The target is a YCII-related domain-containing protein from Sordariomycetes.

Target sequence: MATAPRSYEFVLVIPDKPGPEVRAKRLEVRPYHFSDMNPSLKDGWLKMGGGLLNEIPEDDNDANTYDFAGSIMVLVAESKEDAINKIKDDIYVRAGVWDLEKAQVYPFKKGFRFP

Starting minibinder sequence: MTLKEQLFQLGKNSKARSLLAKAIRKDMAKIGFILPDDSPKDPSKYDKSNFNDLVAMYDYEIKKGKVAKEDVAAIKKLAAKLLKSGLGGKDDDQ

Here is the predicted structure of the unmutated complex.
């Protein structure tokens, strides 16, 4: 076959929308966001996800005190457009947490991986 | 009270929280649910916040029909026992 599958890992840096009301909404729906992502983790499409912080938190044991800037996602997709499509229906988008218009999306060549 | 509300109330007490976290984590593991990386590995290390997150995720999986009915019934029985013993709403975190 001359053509191979075009799946590739992508990194997405997705800023949160501004304002304390958005941060409150993020915290409110965070458990449902993680539950919604779980099938993608099990299927191997979502490789990593996490919150981006503006500052190192004073209490690293209480996520309710984190100053979230947004999220980072590493996932498998066929293009930048497909990467956005995979997350466009996430509760963080539907609830007005993520600013998808400002998301940065890059194909990602993994260099090192630690436990 | 709904099961979720019962679990939130019981989670105010550190002993009840630890027992419920252990049982709920077992149910979540049975369905292959991958918990957040920063979830406590030791049930006794759950604070109120990360316990409430665990409960919210568990309740959502129940509503999706992912958790076996007999496992949910066991959690309901444990919650009822703990409420009857007077642990509900007794906040002992310092």
């Amino acid at each position: 076959m001359a053509t191979a599958p075009r799946s590739y890992e992508f990194v997405l840096v997705i800023p949160d929308k501004p304002g304390p009301e958005v941060r409150a909404k993020r915290l409110e729906v965070r458990p449902y966001h993680f539950s919604d992502m779980n099938p993608s983790l099990k299927d191997g499409w979502l490789k990593m996800g996490g919150g981006l912080l503006n500052e190192i938190p004073e209490d690293d044991n209480d996520a309710n005190t984190y100053d979230f800037a947004g999220s980072i996602m590493v996932l498998v997709a066929e293009s930048k457009e497909d990467a956005i499509n995979k997350i466009k229906d996430d509760i963080y988008v539907r609830a007005g947490v993520w600013d998808l218009e400002k998301a940065q999306v890059y194909p990602f060549k993994k260099g090192f991986r630690f436990p | 009270m709904t099961l979720k509300e019962q679990l939130f109330q019981l989670g105010k007490n550190s002993k009840a929280r630890s027992l419920l976290a252990k049982a709920i984590r077992k149910d979540m593991a049975k369905i292959g649910f991958i918990l957040p990386d920063d979830s406590p590995k030791d049930p006794s290390k759950y604070d109120k916040s990360n316990f409430n997150d665990l409960v919210a995720m568990y309740d959502y999986e129940i509503k999706k029909g992912k958790v076996a009915k007999e496992d949910v019934a066991a959690i309901k029985k444990l919650a009822a026992k703990l409420l009857k013993s007077g642990l509900g709403g007794k906040d002992d975190d310092q």

Nothing here has been measured: every structure and every effect on binding is a model's prediction.

The first candidate makes the substitution Glu61→Tyr in the starting binder, its parent. Glu61, in helix 3, only grazes target Ser35. Is the effect on affinity positive, negative, or null?

Prediction: Null, so the parent is kept. Tyr61 hydrogen-bonds to target Ser40 and the Ser35 backbone, and rests against target Leu41. The binder shifts, however, and among other changes its Met57 leaves target Phe34. Gains and losses plausibly cancel.

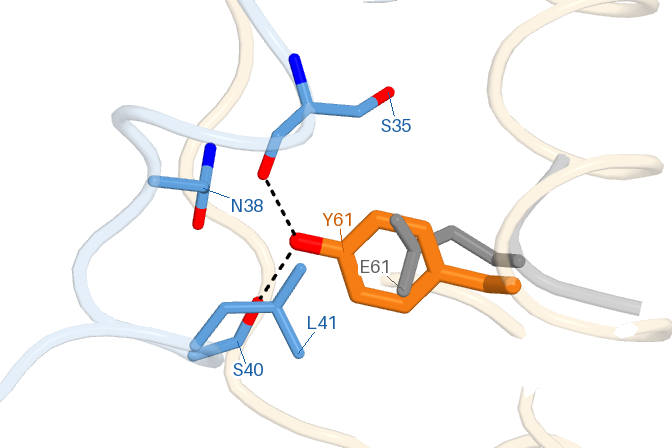
Glu61→Tyr with target Ser35, Asn38, Ser40 and Leu41, showing the old side chain in gray, the new in orange and the target's residues in blue. In every panel, a dashed line is a polar contact in that particular model; a bond that most other predictions lack is treated as absent in the text.

Binder loop residues Pro36 and Asp47 respectively lie against target Phe34 and brush target Asn61. How would you describe the impact of Pro36→Leu with Asp47→Ala on binding?

Prediction: Negligible, most likely, and neither is kept. Leu36 still meets target Phe34, while Ala47 makes no lasting contact. One nonpolar side chain seems able to replace another against the aromatic ring.

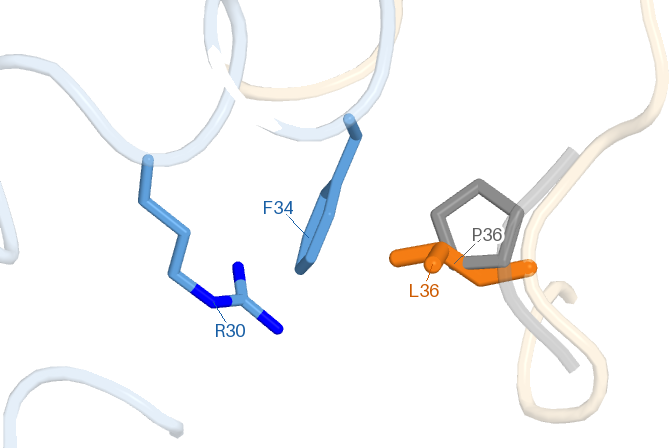
Pro36→Leu beside target Arg30 and Phe34.

The binder's loop residue Phe33 sits against target Ser35 and Asn38. Does Phe33→Tyr weaken the interaction?

Prediction: Yes, it weakens greatly, and the parent stays. The candidate cannot be placed reliably, so its contacts are unknown. The only addition is a hydroxyl, which may lack room or a hydrogen-bond partner here.

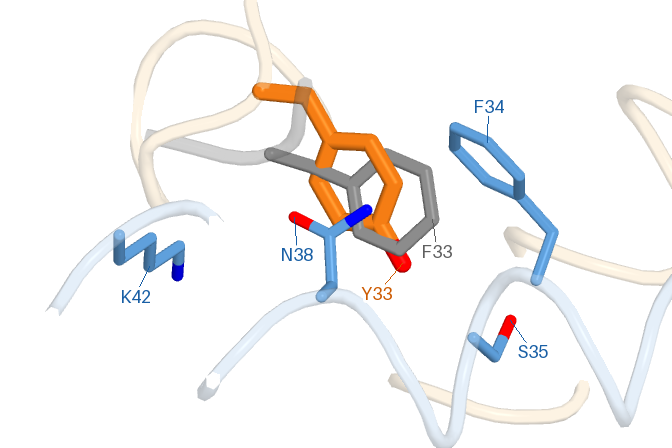
Phe33→Tyr laid onto the parent's pose, with target Phe34, Ser35, Asn38 and Lys42.

Phe33→Leu and Pro36→Ala shrink two loop residues, the first touching target Ser35 and Asn38, the second target Phe34. Is their effect on affinity positive, negative, or null?

Prediction: Null, leaving the parent in place. Leu33 keeps target Asn38 but loses Ser35, Ala36 still reaches target Phe34, and binder Tyr60 settles against target Asp36. Position 33 apparently does not require a ring.

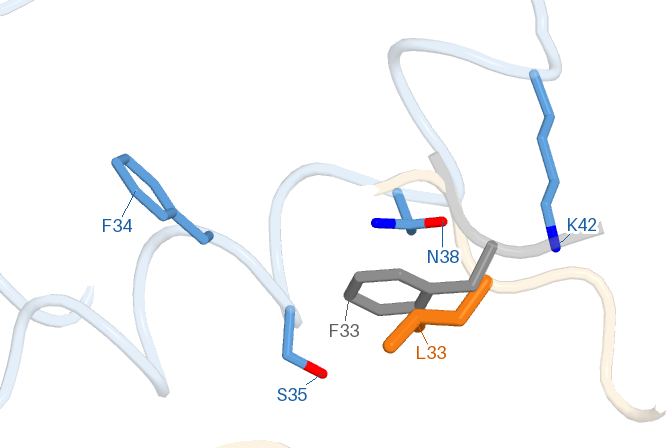
Phe33→Leu among target Phe34, Ser35, Asn38 and Lys42.

In binder helix 3, Tyr60 lies against target Tyr32 and Ser35 and hydrogen-bonds to Asp36, while Lys64 skims target Ser35. How would you describe the impact of Tyr60→Asp with Lys64→Ala?

Prediction: Negative, most likely, and both are dropped. Asp60 hardly reaches target Tyr32 and Ser35, and Ala64 has no stable partner. Losing the ring and its hydrogen bond, and placing a negative charge near target Asp36, are plausible causes, though the substitutions are not separated.

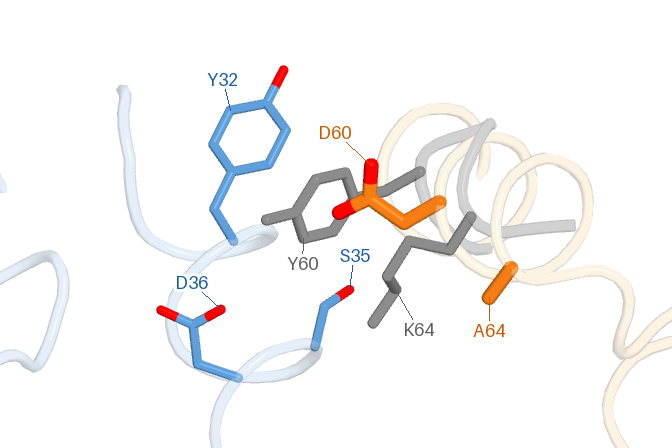
Tyr60→Asp and Lys64→Ala with target Tyr32, Ser35 and Asp36.

In the binder's loop, Leu35 makes no lasting target contact and Pro36 touches target Phe34. Does Leu35→Met with Pro36→Ile weaken the interaction?

Prediction: No, it is essentially unaffected, and the parent stands. Met35 remains unengaged, Ile36 covers target Phe34, and binder Tyr60 adds packing against target Asp36. Position 36 again appears tolerant of nonpolar replacements.

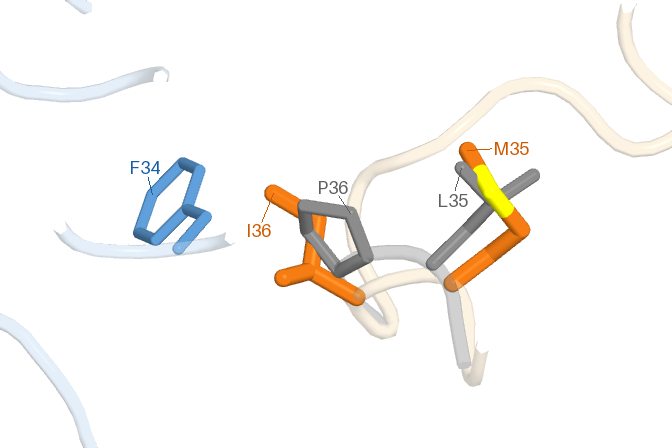
Pro36→Ile and Leu35→Met with target Phe34.

Phe33→Tyr is now paired with Ala56→Gly. Phe33 meets target Ser35 and Asn38, and Ala56, in helix 3, nestles against target Pro31 and Tyr32. Is the effect on affinity positive, negative, or null?

Prediction: Negative, and the pair is discarded. No dependable bound arrangement emerges. Tyr33 is unfavorable by itself and could account for this, so the part played by glycine is unclear.

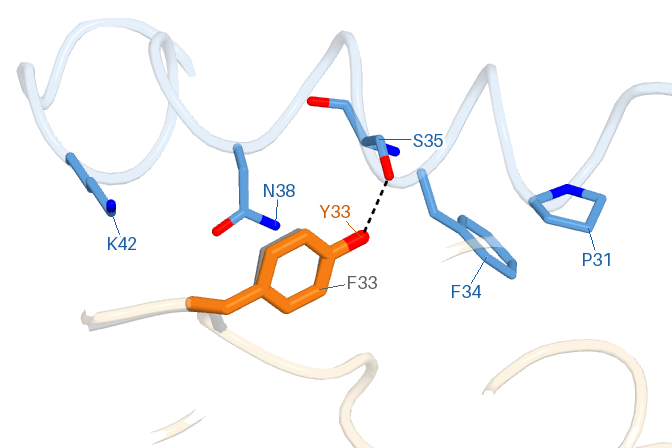
Phe33→Tyr with target Pro31, Phe34, Ser35, Asn38 and Lys42.

Binder loop residue Ile34 touches target Leu41 and makes a backbone hydrogen bond to Asn38; binder Tyr60 engages target Tyr32, Ser35 and Asp36. How would you describe the impact of Ile34→Thr with Tyr60→Phe?

Prediction: Negative, most likely, so the parent remains. Thr34 keeps the backbone bond but loses target Leu41, and Phe60 retains only target Ser35. A new salt bridge from binder Asp38 to target Arg30 does not compensate. The cost may lie in reduced nonpolar packing, the missing tyrosine hydroxyl, or both.

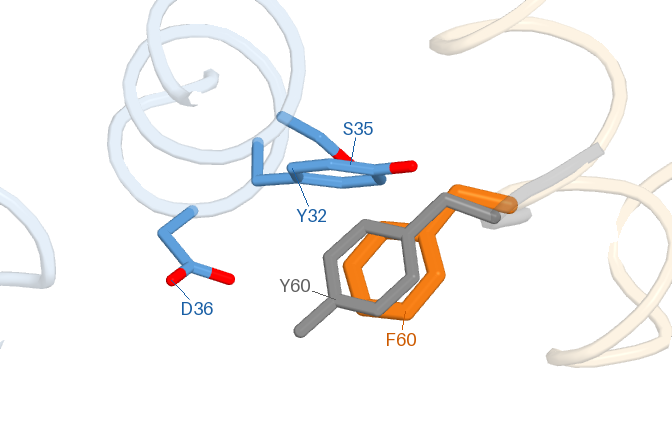
Tyr60→Phe facing target Tyr32, Ser35 and Asp36.

Ile34→Leu and Pro36→Asp alter the loop where Ile34 holds target Asn38 and Leu41, and Pro36 meets target Phe34. Do they weaken the interaction?

Prediction: Yes, they weaken it, and neither is retained. The binder's placement becomes uncertain. A carboxylate probably suits target Phe34 less well than the nonpolar residues tolerated there, although leucine's different branching could also matter.

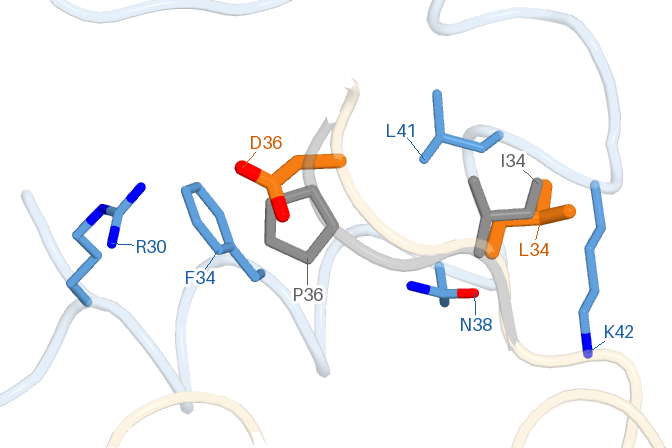
Ile34→Leu and Pro36→Asp with target Phe34, Asn38 and Leu41.

The binder's loop residue Gly32 lightly brushes target Asn38 and Lys42, and its neighbor Phe33 rests on target Ser35 and Asn38. Is the effect of Gly32→Glu with Phe33→Ile positive, negative, or null?

Prediction: Positive, and this candidate becomes the parent. Glu32 makes a backbone hydrogen bond to target Lys42, Ile33 touches target Asn38, and binder Tyr60 adds packing against target Asp36. Replacing flexible glycine and adding a β-branched neighbor may steady the loop, but neither substitution can be credited alone.

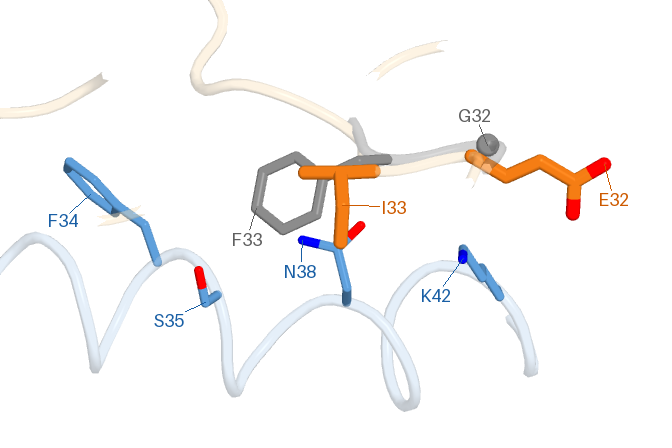
Phe33→Ile and Gly32→Glu with target Phe34, Ser35, Asn38 and Lys42.

Further along the binder's loop, Ser39 has no stable target contact. How would you describe the impact of Ser39→Phe on binding?

Prediction: Positive, most likely, and Phe39 joins the parent. Its ring lies against target Phe34. Since this is the only substitution, the gain belongs to it, probably because it buries more of that hydrophobic side chain.

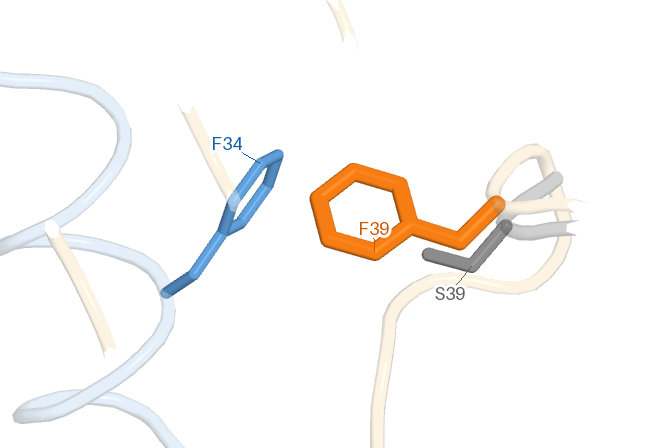
Ser39→Phe beside target Phe34.

Asp53, in binder helix 3, forms a salt bridge with target Arg30. Does Asp53→Glu weaken the interaction?

Prediction: No, it is essentially unchanged, and the parent keeps Asp53. Glu53 preserves the bridge and touches target Pro31, while binder Ser49 gains a hydrogen bond to target Asp62. The charge seems to matter more than the side chain's length.

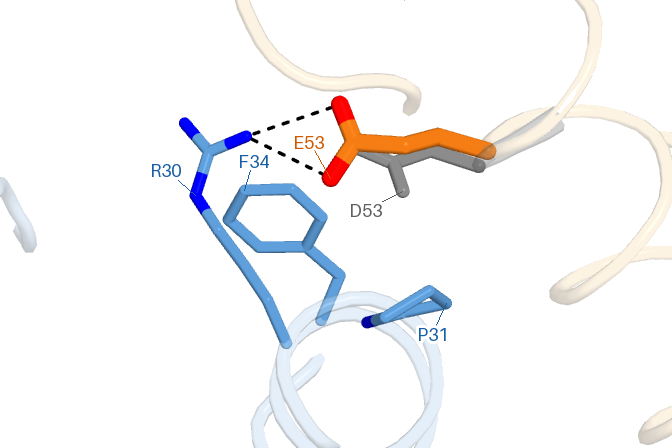
Asp53→Glu with target Arg30, Pro31 and Phe34.

In the current parent's loop, Glu32 shows no persistent target contact and Ile33 touches target Asn38. Is the effect of Glu32→Leu with Ile33→Phe positive, negative, or null?

Prediction: Negative, so Glu32 and Ile33 stay. Leu32 only skims target Asn38 and Lys42. Phe33 regains target Ser35, and binder Ile31 makes a backbone hydrogen bond to target Lys42. However, binder Phe39 leaves target Phe34 and binder Tyr60 loses its packing against target Asp36, suggesting that this pair influences how other residues are seated.

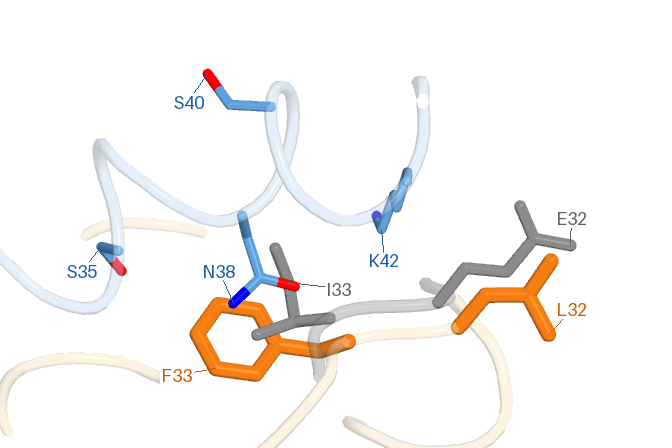
Ile33→Phe and Glu32→Leu with target Ser35, Asn38, Ser40 and Lys42.

Tyr60, in binder helix 3, now lies across target Tyr32, Ser35 and Asp36, hydrogen-bonding to the last. How would you describe the impact of Tyr60→Gln?

Prediction: Negative, most likely, and tyrosine is retained. Gln60 touches only target Tyr32. Glutamine can donate hydrogen bonds, but apparently lacks the reach and broad, rigid surface needed to span this patch.

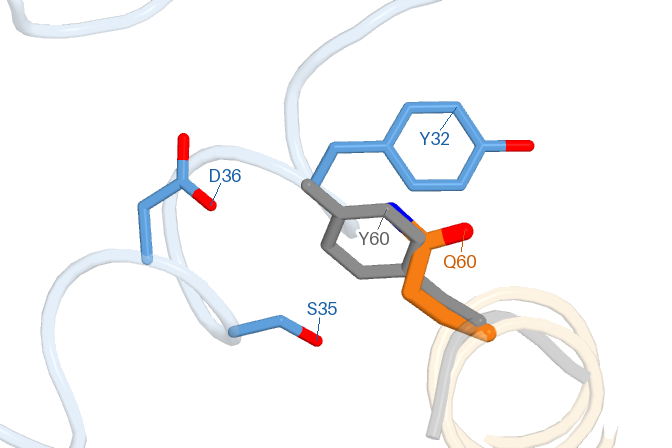
Tyr60→Gln facing target Tyr32, Ser35 and Asp36.

Binder Ile33 touches target Asn38 from the loop, and Met57 reaches target Pro31 and Phe34 from helix 3. Does Ile33→Leu with Met57→Gly weaken the interaction?

Prediction: Yes, severely, and the parent is unchanged. Leu33 keeps its contact, but Gly57 scarcely meets target Pro31, and a new hydrogen bond from binder Lys64 to target Ser35 is no remedy. With Leu33 tolerated in an earlier pair, glycine is the likelier cause: it removes hydrophobic packing and may loosen the helix.

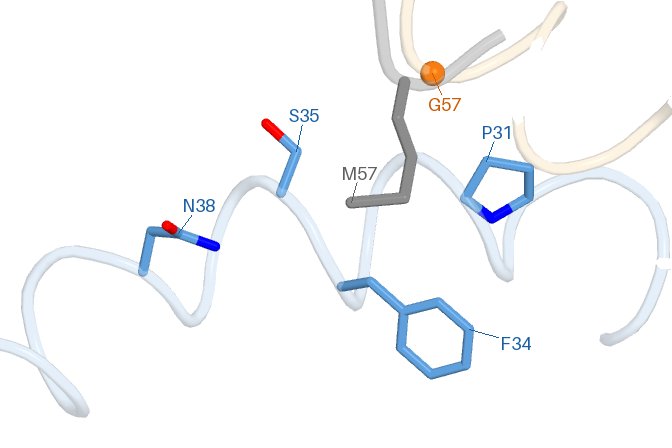
Met57→Gly with target Pro31, Phe34, Ser35 and Asn38.

Ser49, in binder helix 3, makes only glancing contact with target Asp62, Ala63 and Asn64. Is the effect of Ser49→Glu on affinity positive, negative, or null?

Prediction: Negative, so serine stays. Glu49 forms a salt bridge with target Arg30, which does not explain the decline. Possibly the larger, charged side chain is repelled by target Asp62 or competes with binder Asp53 for the arginine.

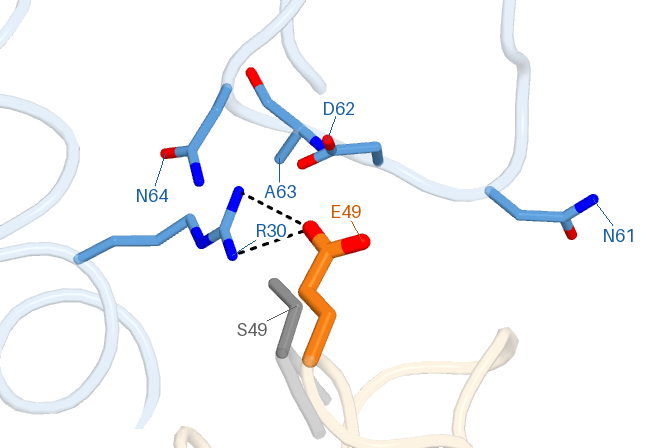
Ser49→Glu with target Arg30, Asp62, Ala63 and Asn64.

Ile33→Gly removes the loop side chain touching target Asn38, and Ala56→Arg enlarges the helix 3 residue against target Pro31. How would you describe their impact on binding?

Prediction: Strongly negative, most likely, and both are dropped. There is no trustworthy bound structure to inspect. Glycine may slacken the loop, arginine may crowd a space suited to alanine, or both may contribute.

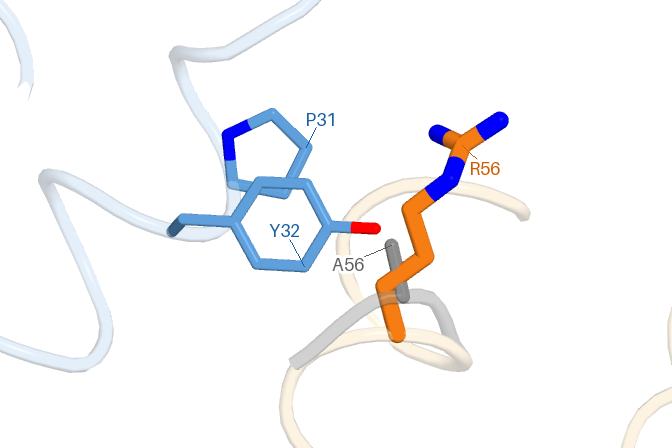
Ala56→Arg beside target Pro31 and Tyr32.

In binder helix 3, Asp53 pairs with target Arg30 and Ala56 sits against target Pro31. Does Asp53→Asn with Ala56→Arg weaken the interaction?

Prediction: Yes, by a large margin, and the parent stands. Both new residues touch target Pro31, but the salt bridge disappears and binder Phe39 loses target Phe34. Removing an acid while adding a bulky cation near target Arg30 is plausibly unfavorable, though neither substitution is tested alone.

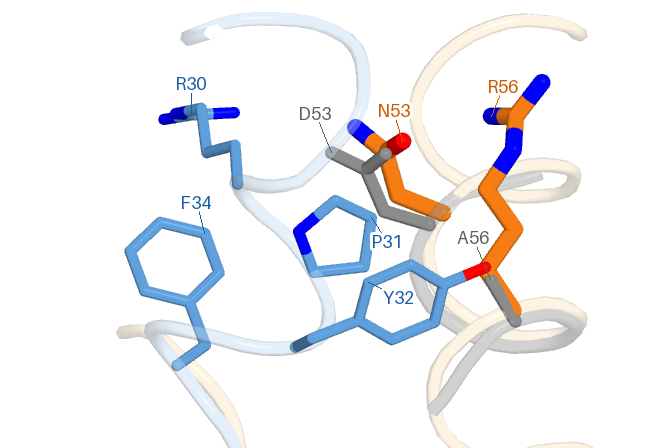
Asp53→Asn and Ala56→Arg with target Arg30, Pro31, Tyr32 and Phe34.

Neither Lys15, in binder helix 2, nor Asp38, in its loop, holds a steady contact with the target. Is the effect of Lys15→Ile with Asp38→Ser positive, negative, or null?

Prediction: Positive, and both are carried forward. Neither new residue engages the target, although binder Ile34 gains packing against target Lys42. The contacts do not explain the gain well; an indirect effect on the fold or loop is possible.

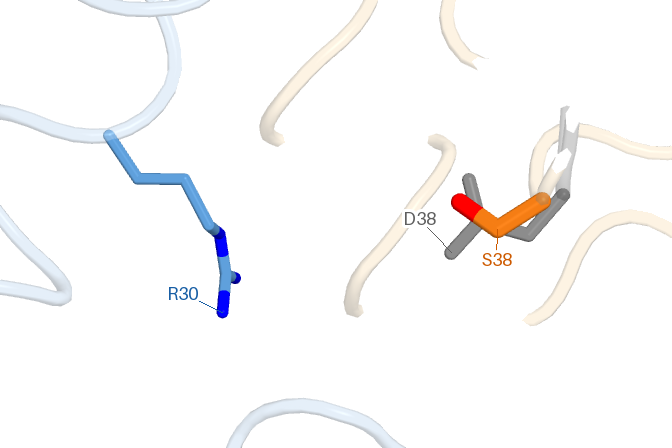
Asp38→Ser with target Arg30.

This candidate is the best overall and is predicted to bind far better than the starting design. It carries Lys15→Ile, Gly32→Glu, Phe33→Ile, Asp38→Ser and Ser39→Phe.

Final sequence: MTLKEQLFQLGKNSIARSLLAKAIRKDMAKIEIILPDSFPKDPSKYDKSNFNDLVAMYDYEIKKGKVAKEDVAAIKKLAAKLLKSGLGGKDDDQ

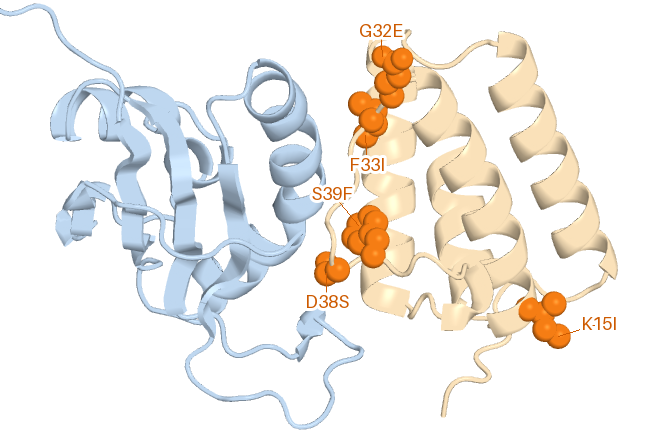
The final complex, with the target pale blue, the binder pale orange and the side chains that differ from the start as orange spheres.

The predictions favor a binder that holds the target's helical stretch from Arg30 to Lys42 with a helix and a loop. On binder helix 3, they favor an acid at 53 for target Arg30, a small alanine at 56 against target Pro31, methionine at 57 across target Pro31 and Phe34, and tyrosine at 60, whose ring and hydroxyl span target Tyr32, Ser35 and Asp36. A small polar serine suits position 49, where it hydrogen-bonds to target Arg30 and Asn64 in the final model.

In the binder's loop, they favor Glu32 together with Ile33, followed by Ile34 against target Leu41, with backbone hydrogen bonds to target Asn38 and Lys42. Target Phe34 is best served by a nonpolar residue at binder position 36 and phenylalanine at 39.

The predictions disfavor tyrosine at binder position 33, glutamate at 49 and replacement of Tyr60. On the less certain evidence of paired substitutions, they also disfavor aspartate at 36, loss of the acid at 53, arginine at 56 and glycine at 57. An added hydrogen bond or salt bridge does not by itself ensure better predicted binding.